# Antibody Fv design against a Methanobacteriaceae 4Fe-4S ferredoxin

Target, 4Fe-4S ferredoxin (possibly a single domain): MKCENVIRNVIETECEDYYLGMVDLSRVENSIIEKYGSLIDEYPRAISIGITLPYMIPDELSRTKKQPYDVTNCQLKSITSHLSRLIEQEGYQALAMPKARKMNDASDISFHEVVAHLADLGEIEKNLLVTPEVGSKVNWGTILTNAPI

Starting Fv, with VH and VL each numbered sequentially: VH: DVQLQESGPSLVKPSQTLSLTCSVTGDSITSDQWSWIRKFPGNRLEYMGFVSHDGSTFYNPSLKSRISITRDTSKNQYYLDLNSVTTEDTATYYCANDDTGYWGQGTLVTVSA VL: DIVLTQSPATLSVTPGNSVSLSCRASQSVKLFLHWYQQKSHESPRLLIKYADELESGIPSRFSGSGSGTDFTLSINSVETEDFGMYFCQQVFTQPYTFGGGTKLEIK

Predicted structure:
């Protein structure tokens, strides 16, 4: 689809190894999604983006003891900010969901991982989202939107 | 652990430029969003602006183009310049990481003739 | 700019009692509201992110609730180290803004 190509072009300015999926959350019955019910009412569709975690940190960042998760957070923030602006330029609303610590309920799995699962990007195994290619070594982000996808 | 440390003059004369440095250790300023925030006498806090991981900036419109925030990634430092100060700019100035919620210790800057 | 109104301005409490601090926004900030504590001569300390997420290292007697325009910081069984200033901050839209603060003082 033409919209998907634009999304992929944005992601590819930051990384080569990624996951992209889209899902309509308006009809989903899931306890973690339901905690965000009022947001889902306003922004019923999601774009799920996963950045694969590198095994090594680039040499320039090693001095700061930056972990792979922290490096990919920068990429996700840049990507989700850029995509949100593009969605808004098309006359829709977008909300980049924060990388908050986690939603502590009866599950260790995060909102972002649940959305990725619902977008068919992986399977939940022992409260982790597992992909065929890299297992659980993915940093997930989510944009909520009212744009048609 | 992440530490932020403000440095610069504690006294600035009216009409001059207030210049402050934030030195960051334990984290890279090429990640996250790095801000300047000031606390006026009377406990009012004002968000002044930020420089982001990619060098993009935001400035609070209340500062009317008097503000500039820049960075030097090789020194892992970012800077505040506030032009044409008046006594109303007397405040404690903090640098902060907007993503982690860590703030520096703050530095009091007095604007006085 | 989104105005955050904190009440009460001052709250006197005997240690061991529980309190609630209010922050009200002039328009919806969704869940994008943080709570900070600032003691005399210290920098602000993040307590709660995104309305209800307790920051690592913060005692569990602190909790946050609310969404939209009405937010509450609760402290269950106040301890002497808890008194100081408390600020809410919205992080929904720039410029980010802070409430005027609530002073929590020992009775």
């Amino acid at each position: 689809m033409k919209c998907e190509n634009v999304i992929r072009n944005v992601i590819e300015t930051e990384c080569e190894d990624y996951y992209l999926g889209m899902v309509d959350l308006s009809r989903v019955e899931n306890s973690i999604i339901e905690k965000y019910g009022s947001l889902i009412d306003e922004y019923p569709r999601a774009i799920s983006i996963g950045i694969t975690l590198p095994y090594m940190i680039p040499d320039e960042l090693s001095r700061t003891k930056k972990q792979p998760y922290d490096v990919t957070n920068c990429q996700l923030k840049s990507i989700t900010s850029h995509l949100s602006r593009l969605i808004e330029q098309e006359g829709y609303q977008a909300l980049a969901m924060p990388k908050a610590r986690k939603m502590n309920d009866a599950s260790d799995i995060s909102f972002h991982e649940v959305v990725a699962h619902l977008a068919d990007l992986g399977e939940i195994e022992k409260n982790l989202l597992v992909t065929p290619e890299v297992g659980s070594k993915v940093n997930w982000g989510t944009i909520l939107t009212n744009a048609p996808i | 652990d992440v530490q932020l440390q403000e440095s610069g003059p504690s006294l600035v004369k009216p009409s001059q430029t207030l210049s402050l440095t934030c030195s960051v250790t334990g984290d890279s300023i090429t990640s996250d969003q790095w801000s300047w925030i000031r606390k006026f006498p009377g406990n009012r806090l004002e968000y002044m602006g930020f420089v982001s991981h990619d060098g993009s900036t935001f400035y609070n419109p209340s500062l009317k183009s008097r503000i500039s925030i820049t960075r030097d990634t090789s020194k892992n430092q970012y800077y505040l310049d506030l032009n044409s100060v008046t006594t109303e700019d007397t405040a404690t100035y903090y640098c902060a990481n907007d993503d982690t919620g860590y703030w520096g210790q703050g530095t009091l800057v007095t604007v006085s003739a | 700019d989104i105005v955050l109104t904190q009440s009460p301005a001052t709250l006197s409490v005997t240690p061991g009692n529980s309190v609630s601090l209010s922050c009200r926004a002039s328009q919806s900030v969704k869940l994008f509201l943080h709570w900070y504590q600032q003691k005399s001569h210290e920098s602000p300390r993040l307590l709660i992110k995104y309305a209800d997420e307790l920051e690592s290292g913060i005692p569990s007697r602190f909790s946050g609730s609310g969404s939209g325009t009405d937010f509450t910081l609760s402290i269950n069984s106040v301890e002497t180290e808890d008194f100081g200033m408390y600020f809410c901050q919205q992080v929904f839209t720039q410029p980010y803004t802070f409430g005027g603060g609530t002073k929590l003082e020992i009775k």

All structures and outcomes here come from computational prediction, not from measurement.

Round 1. With VH Asp27Trp + Thr30Ile + Ser31Asp + Asp99Ser in place, the binder is predicted to fall far behind its parent, the starting design. In the parent, Asp27 and Ser31 of CDR-H1 hold target Lys66 by a salt bridge and a hydrogen bond, Thr30 grazes target Cys74, and Asp99 of CDR-H3 pairs with target Lys77. The variant has no reliable docked structure. Losing acidic partners for both lysines is a plausible cause, though the four replacements cannot be separated.

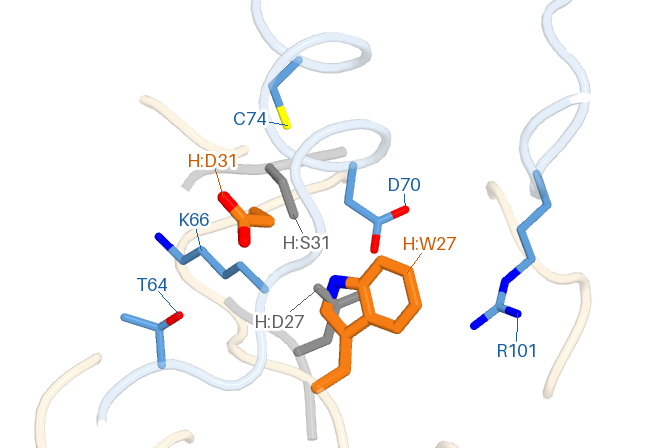
VH Ser31Asp and Asp27Trp near target Lys66, Asp70 and Cys74, with old side chains gray, new ones orange and target residues blue. The close-ups each come from a single predicted structure, whose polar contacts are dashed; the discussion ignores those that don't recur across predictions.

Round 2. The VH Ser31Lys form is predicted to grip the target less tightly than the parent. Serine hydrogen-bonds to target Lys66, whereas the lysine variant cannot be placed with confidence. A long, positive side chain beside another lysine may be repelled.

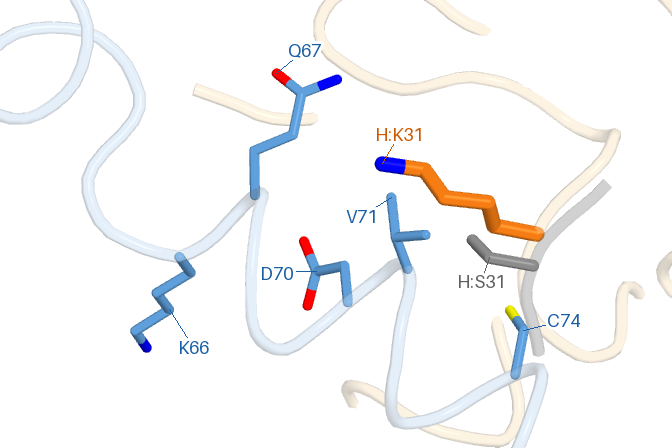
VH Ser31Lys with target Lys66, Asp70 and Cys74.

Round 3. VH Trp34Tyr + VL Leu31Ile + Glu53Asp + Gln94Asn leaves predicted binding about where it was, and the parent stays. In CDR-L1, Ile31 packs against target Tyr36 and Leu39 just as leucine does. VL Asp53 loses the glutamate's faint touch on Tyr36, while VH 34 and VL 94 make no lasting contact in either form. These conservative replacements appear to preserve the interface.

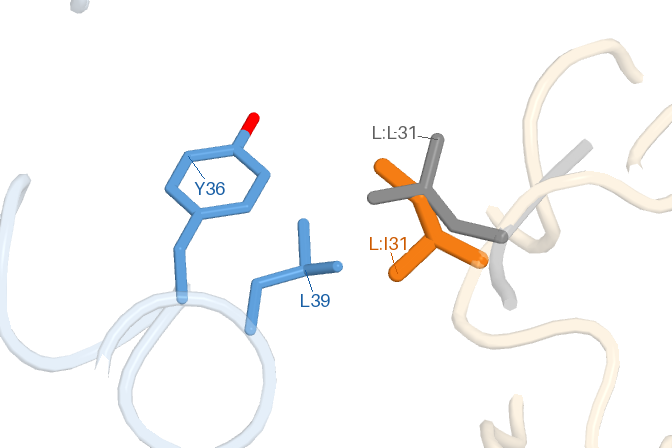
VL Leu31Ile with target Tyr36 and Leu39.

Round 4. With VH Gln33Glu in place, the binder appears to match the parent in the prediction. This CDR-H1 position goes from brushing target Lys77 to forming a salt bridge with it. VH Asp32 also gains a salt bridge to target Lys66, and VH Ser31 packs against that lysine. Exposed ion pairs may barely repay the cost of shedding water, which could explain the lack of gain. The replacement is not kept.

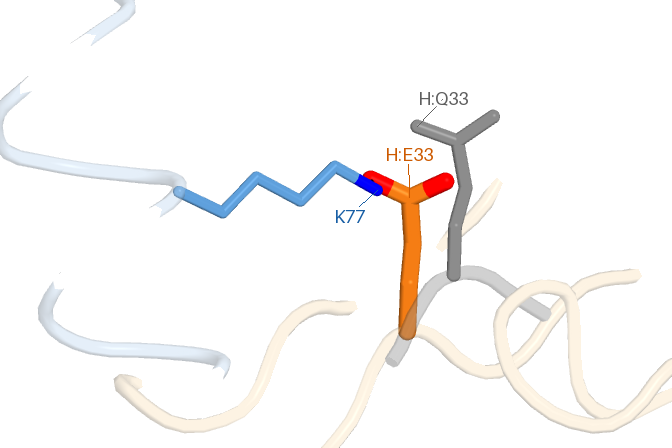
VH Gln33Glu with target Lys77.

Round 5. The VH His53Phe + Ser56Asp + VL Leu31Phe + Gln94Asn form is predicted to grip the target more tightly, and it becomes the parent. In CDR-H2, His53 only skims Cys74, Lys77 and Ser78 on a target helix, whereas Phe53 packs against Cys74. VL Phe31 keeps the contact with target Leu39 and trades Tyr36 for Met97 and Pro98 in a target loop. VH 56 and VL 94 remain without steady contacts. Both new rings meet nonpolar side chains, a likely source of the gain, but neither is tested alone.

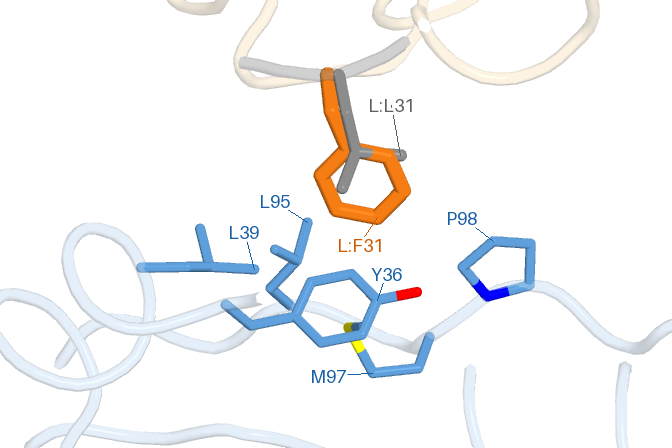
VL Leu31Phe with target Tyr36, Leu39, Met97 and Pro98.

Round 6. VH Ser31Asp + Phe53Tyr + VL Phe32Leu + Ser56Trp severely impairs predicted binding and leaves no dependable pose. In the parent, VH Ser31 bonds to target Lys66, VH Phe53 rests on target Cys74, and VL Phe32 covers target Leu95 and Pro98. VL Ser56 has no regular partner. An acid near target Asp70, an added hydroxyl near Cys74 and the loss of the CDR-L1 ring could each contribute.

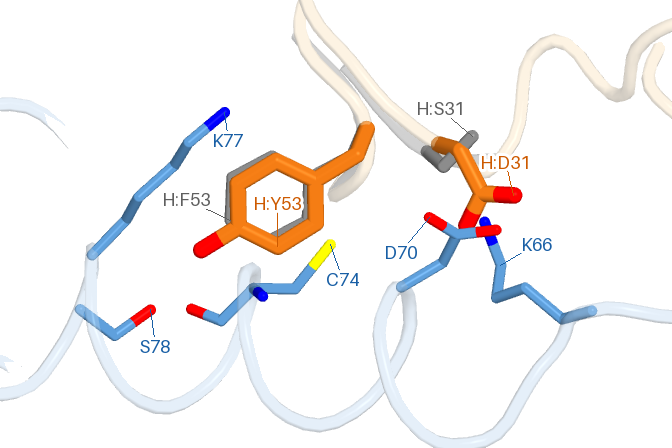
VH Phe53Tyr and Ser31Asp, overlaid on the parent's pose, with target Lys66, Asp70, Cys74 and Lys77.

Round 7. With VL Lys30Ile + Phe31Trp in place, the binder is expected to underperform the parent by a wide margin. Lys30 forms a salt bridge with target Glu42 and lies against target Tyr43, next to the packing made by Phe31. Isoleucine cannot supply the charge, and tryptophan may be too bulky for the space among target Leu39, Met97 and Pro98. No trustworthy complex emerges to distinguish these explanations.

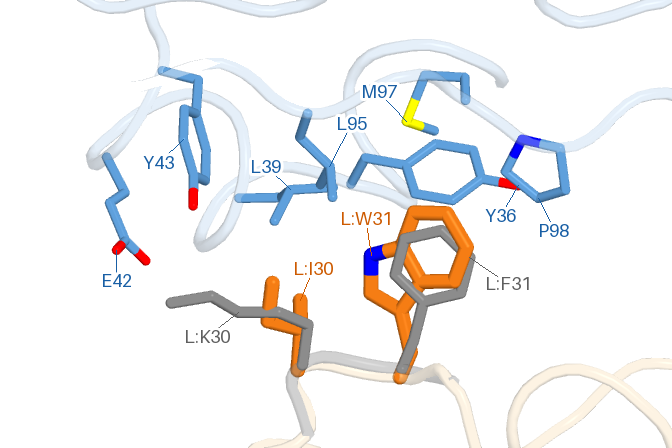
VL Phe31Trp and Lys30Ile, overlaid on the parent's pose, with target Leu39, Glu42, Tyr43 and Pro98.

Round 8. The VL Tyr50Gln form grips the target far less tightly in the prediction, and its placement becomes uncertain. Tyr50, in CDR-L2, packs against target Pro98. Aromatic faces stack well on proline rings, and a flexible, polar glutamine presumably cannot provide that surface. Because this is a single replacement, the loss belongs to this position.

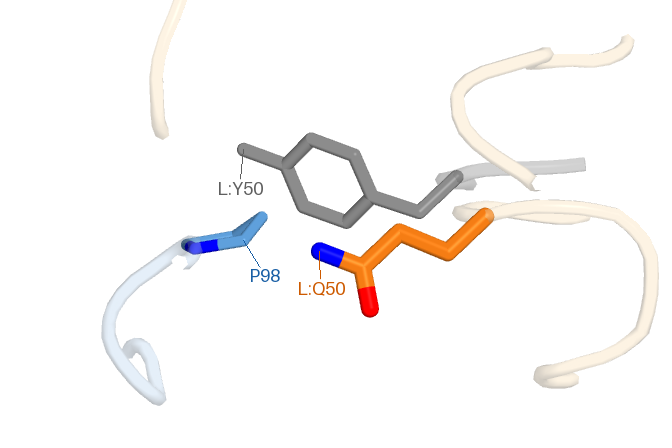
VL Tyr50Gln with target Pro98.

Round 9. VH Ser31Asn + Phe53Asp sharply weakens predicted binding, with no settled pose. The pair replaces both the serine that bonds to target Lys66 and the ring on target Cys74. A small, charged aspartate seems a poor cover for a largely nonpolar cysteine, although the asparagine may share the blame.

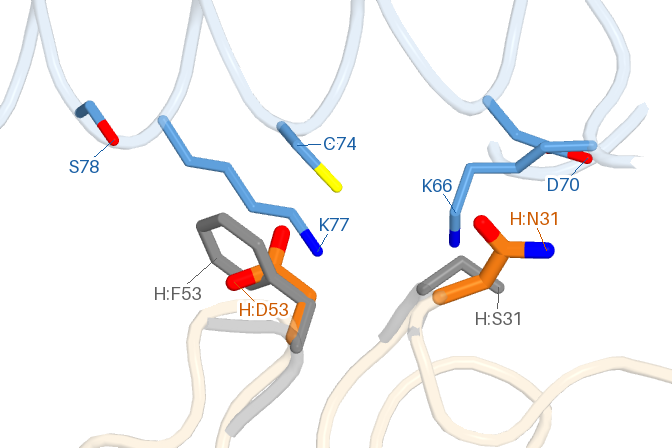
VH Phe53Asp and Ser31Asn, overlaid on the parent's pose, with target Lys66, Asp70, Cys74 and Lys77.

Round 10. With VH Phe53Glu + VL Phe31Trp in place, the modelled binder trails far behind the parent and cannot be docked reliably. Both phenylalanines from round 5 go, one from target Cys74 and the other from target Leu39, Met97 and Pro98. Glutamate could in principle reach target Lys77, but any such benefit fails to rescue this combination. Tryptophan again appears only alongside another replacement, so its own cost is unknown.

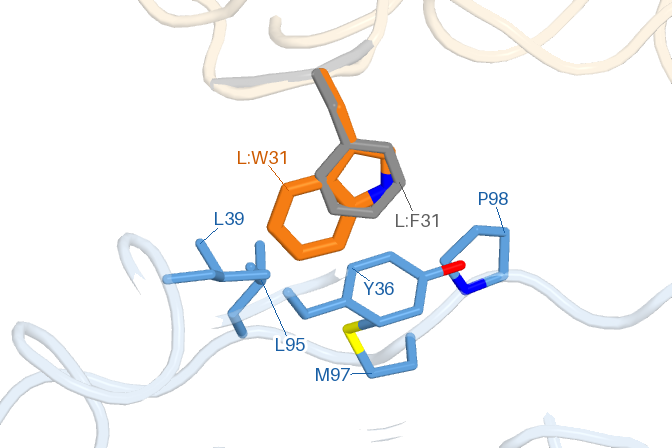
VL Phe31Trp, overlaid on the parent's pose, with target Leu39, Met97 and Pro98.

Round 11. The VH Phe53Ile + VL Lys30Leu + Tyr50Arg + Leu54Glu form has a much weaker predicted grip and no credible pose. It removes the rings on target Cys74 and Pro98, along with the lysine that pairs with target Glu42. VL Leu54 has no steady contact to lose. Given round 8, losing Tyr50 may be enough, so this says little about isoleucine at VH 53.

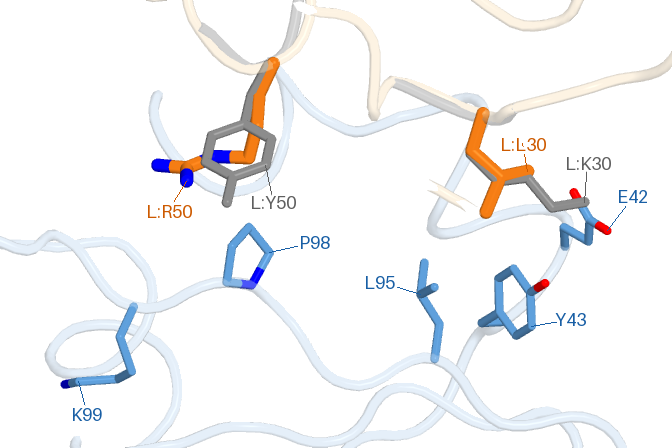
VL Lys30Leu and Tyr50Arg, overlaid on the parent's pose, with target Glu42, Tyr43 and Pro98.

Round 12. VH Asp99Gly + VL Phe31Asn greatly impairs predicted binding, and the binding mode is unresolved. Glycine cannot keep the salt bridge to target Lys77 and may loosen CDR-H3. Asparagine offers a small polar amide where phenylalanine meets target Leu39, Met97 and Pro98. Either could account for the loss.

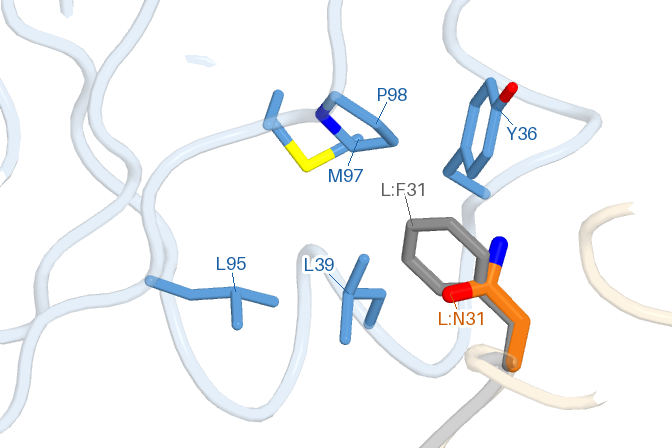
VL Phe31Asn, overlaid on the parent's pose, with target Leu39, Met97 and Pro98.

Round 13. With VH Asp32Trp + VL Phe31Ser in place, the binder is predicted to do far worse than the parent, again without a dependable structure. Asp32 sits in light contact with target Lys77 and Arg101, so tryptophan puts bulk in place of an acid beside two positive charges. Serine is probably too small and polar to take over the packing of Phe31. The two effects remain entangled.

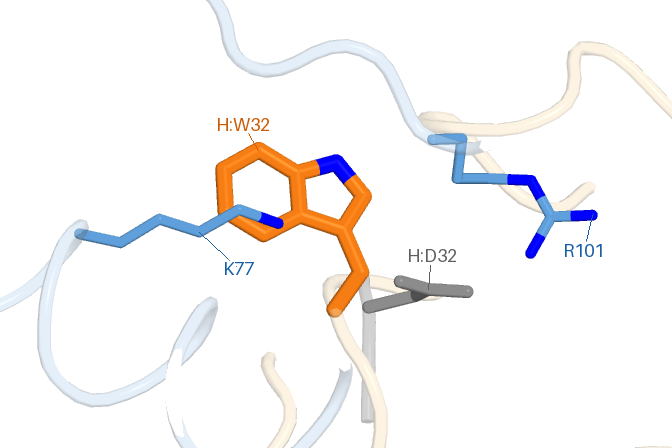
VH Asp32Trp, overlaid on the parent's pose, with target Lys77 and Arg101.

Round 14. The VL Glu53Asp + Asn94Gln form is predicted to grip the target far more tightly, and it becomes the parent. Gln94 restores the starting residue in CDR-L3, while Asp53 shortens an acid in CDR-L2. Neither position holds a steady target contact before or after, although VL Phe31 adds packing against target Tyr36. The contacts do not explain so large a gain. Glu53Asp also appears in the neutral round 3, so any benefit from it may depend on the surrounding sequence.

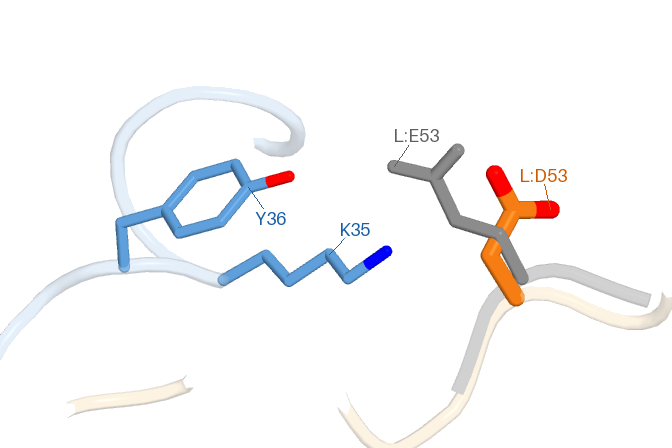
VL Glu53Asp with target Lys35 and Tyr36.

Round 15. VH Ser31Leu improves predicted binding and is kept. In this parent, Ser31 no longer bonds to target Lys66 and only brushes target Asp70 and Cys74. Leucine packs against both, one helical turn apart. An uncharged, nonpolar side chain seems to fill this spot better, which fits the poorer result with lysine and the setbacks of combinations containing aspartate or asparagine.

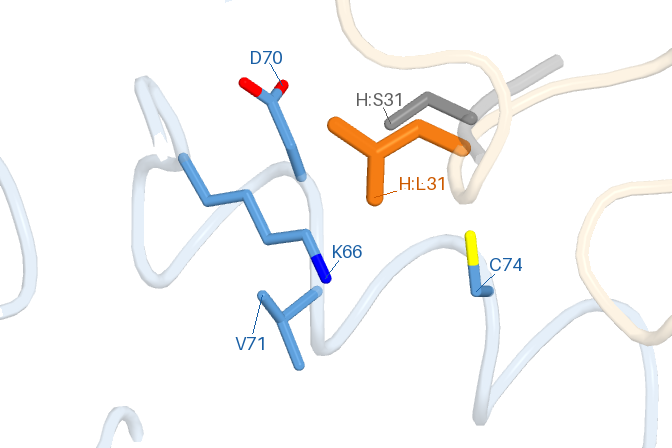
VH Ser31Leu with target Lys66, Asp70, Val71 and Cys74.

The best design overall comes from round 15 and carries VH Ser31Leu + His53Phe + Ser56Asp + VL Leu31Phe + Glu53Asp. Its interface is modelled with confidence, and its predicted binding is far better than that of the starting design.

Final Fv: VH: DVQLQESGPSLVKPSQTLSLTCSVTGDSITLDQWSWIRKFPGNRLEYMGFVSFDGDTFYNPSLKSRISITRDTSKNQYYLDLNSVTTEDTATYYCANDDTGYWGQGTLVTVSA VL: DIVLTQSPATLSVTPGNSVSLSCRASQSVKFFLHWYQQKSHESPRLLIKYADDLESGIPSRFSGSGSGTDFTLSINSVETEDFGMYFCQQVFTQPYTFGGGTKLEIK

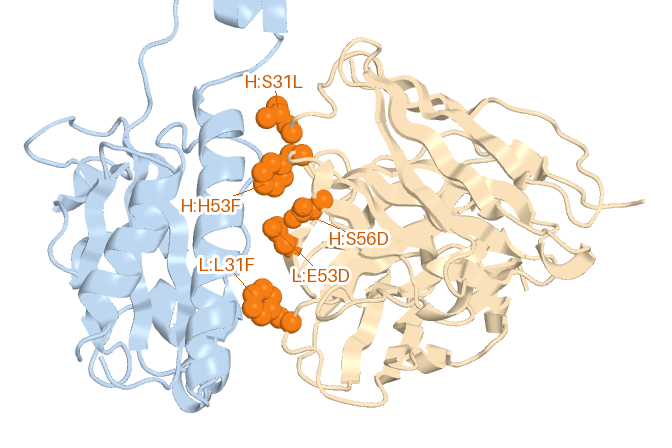
The whole final complex, with the target pale blue, the binder pale orange and side chains that differ from the start as orange spheres.

For this target, the predictions favor nonpolar packing on two patches. On the target helix bearing Asp70, Cys74 and Lys77, they favor leucine at VH 31 and phenylalanine at VH 53. On the surface formed by target Leu39, Leu95, Met97 and Pro98, they favor aromatic rings at VL Phe31, Phe32 and Tyr50. Single replacements directly support VH Leu31 and VL Tyr50, while the other preferences are inferred from combinations and contacts.

Complementary charges surround these patches in the final model. VH Asp32 and Asp99 pair with target Lys77, VL Lys30 with target Glu42, VL Asp52 with target Lys35, and VL Glu55 with target Arg101. VH Thr30 hydrogen-bonds to target Lys66, and VH Thr100 meets Arg101 through packing and a backbone hydrogen bond. VL Asp53 and Gln94 are favored together, for reasons the contacts leave open.

The predictions argue against lysine at VH 31 and against giving up the ring at VL 50. Less directly, they disfavor acids at VH 53, small polar residues or tryptophan at VL 31, and removing the charges at VL 30, VH 32 or VH 99. A further acid aimed at target Lys77 from VH 33 brings no predicted gain.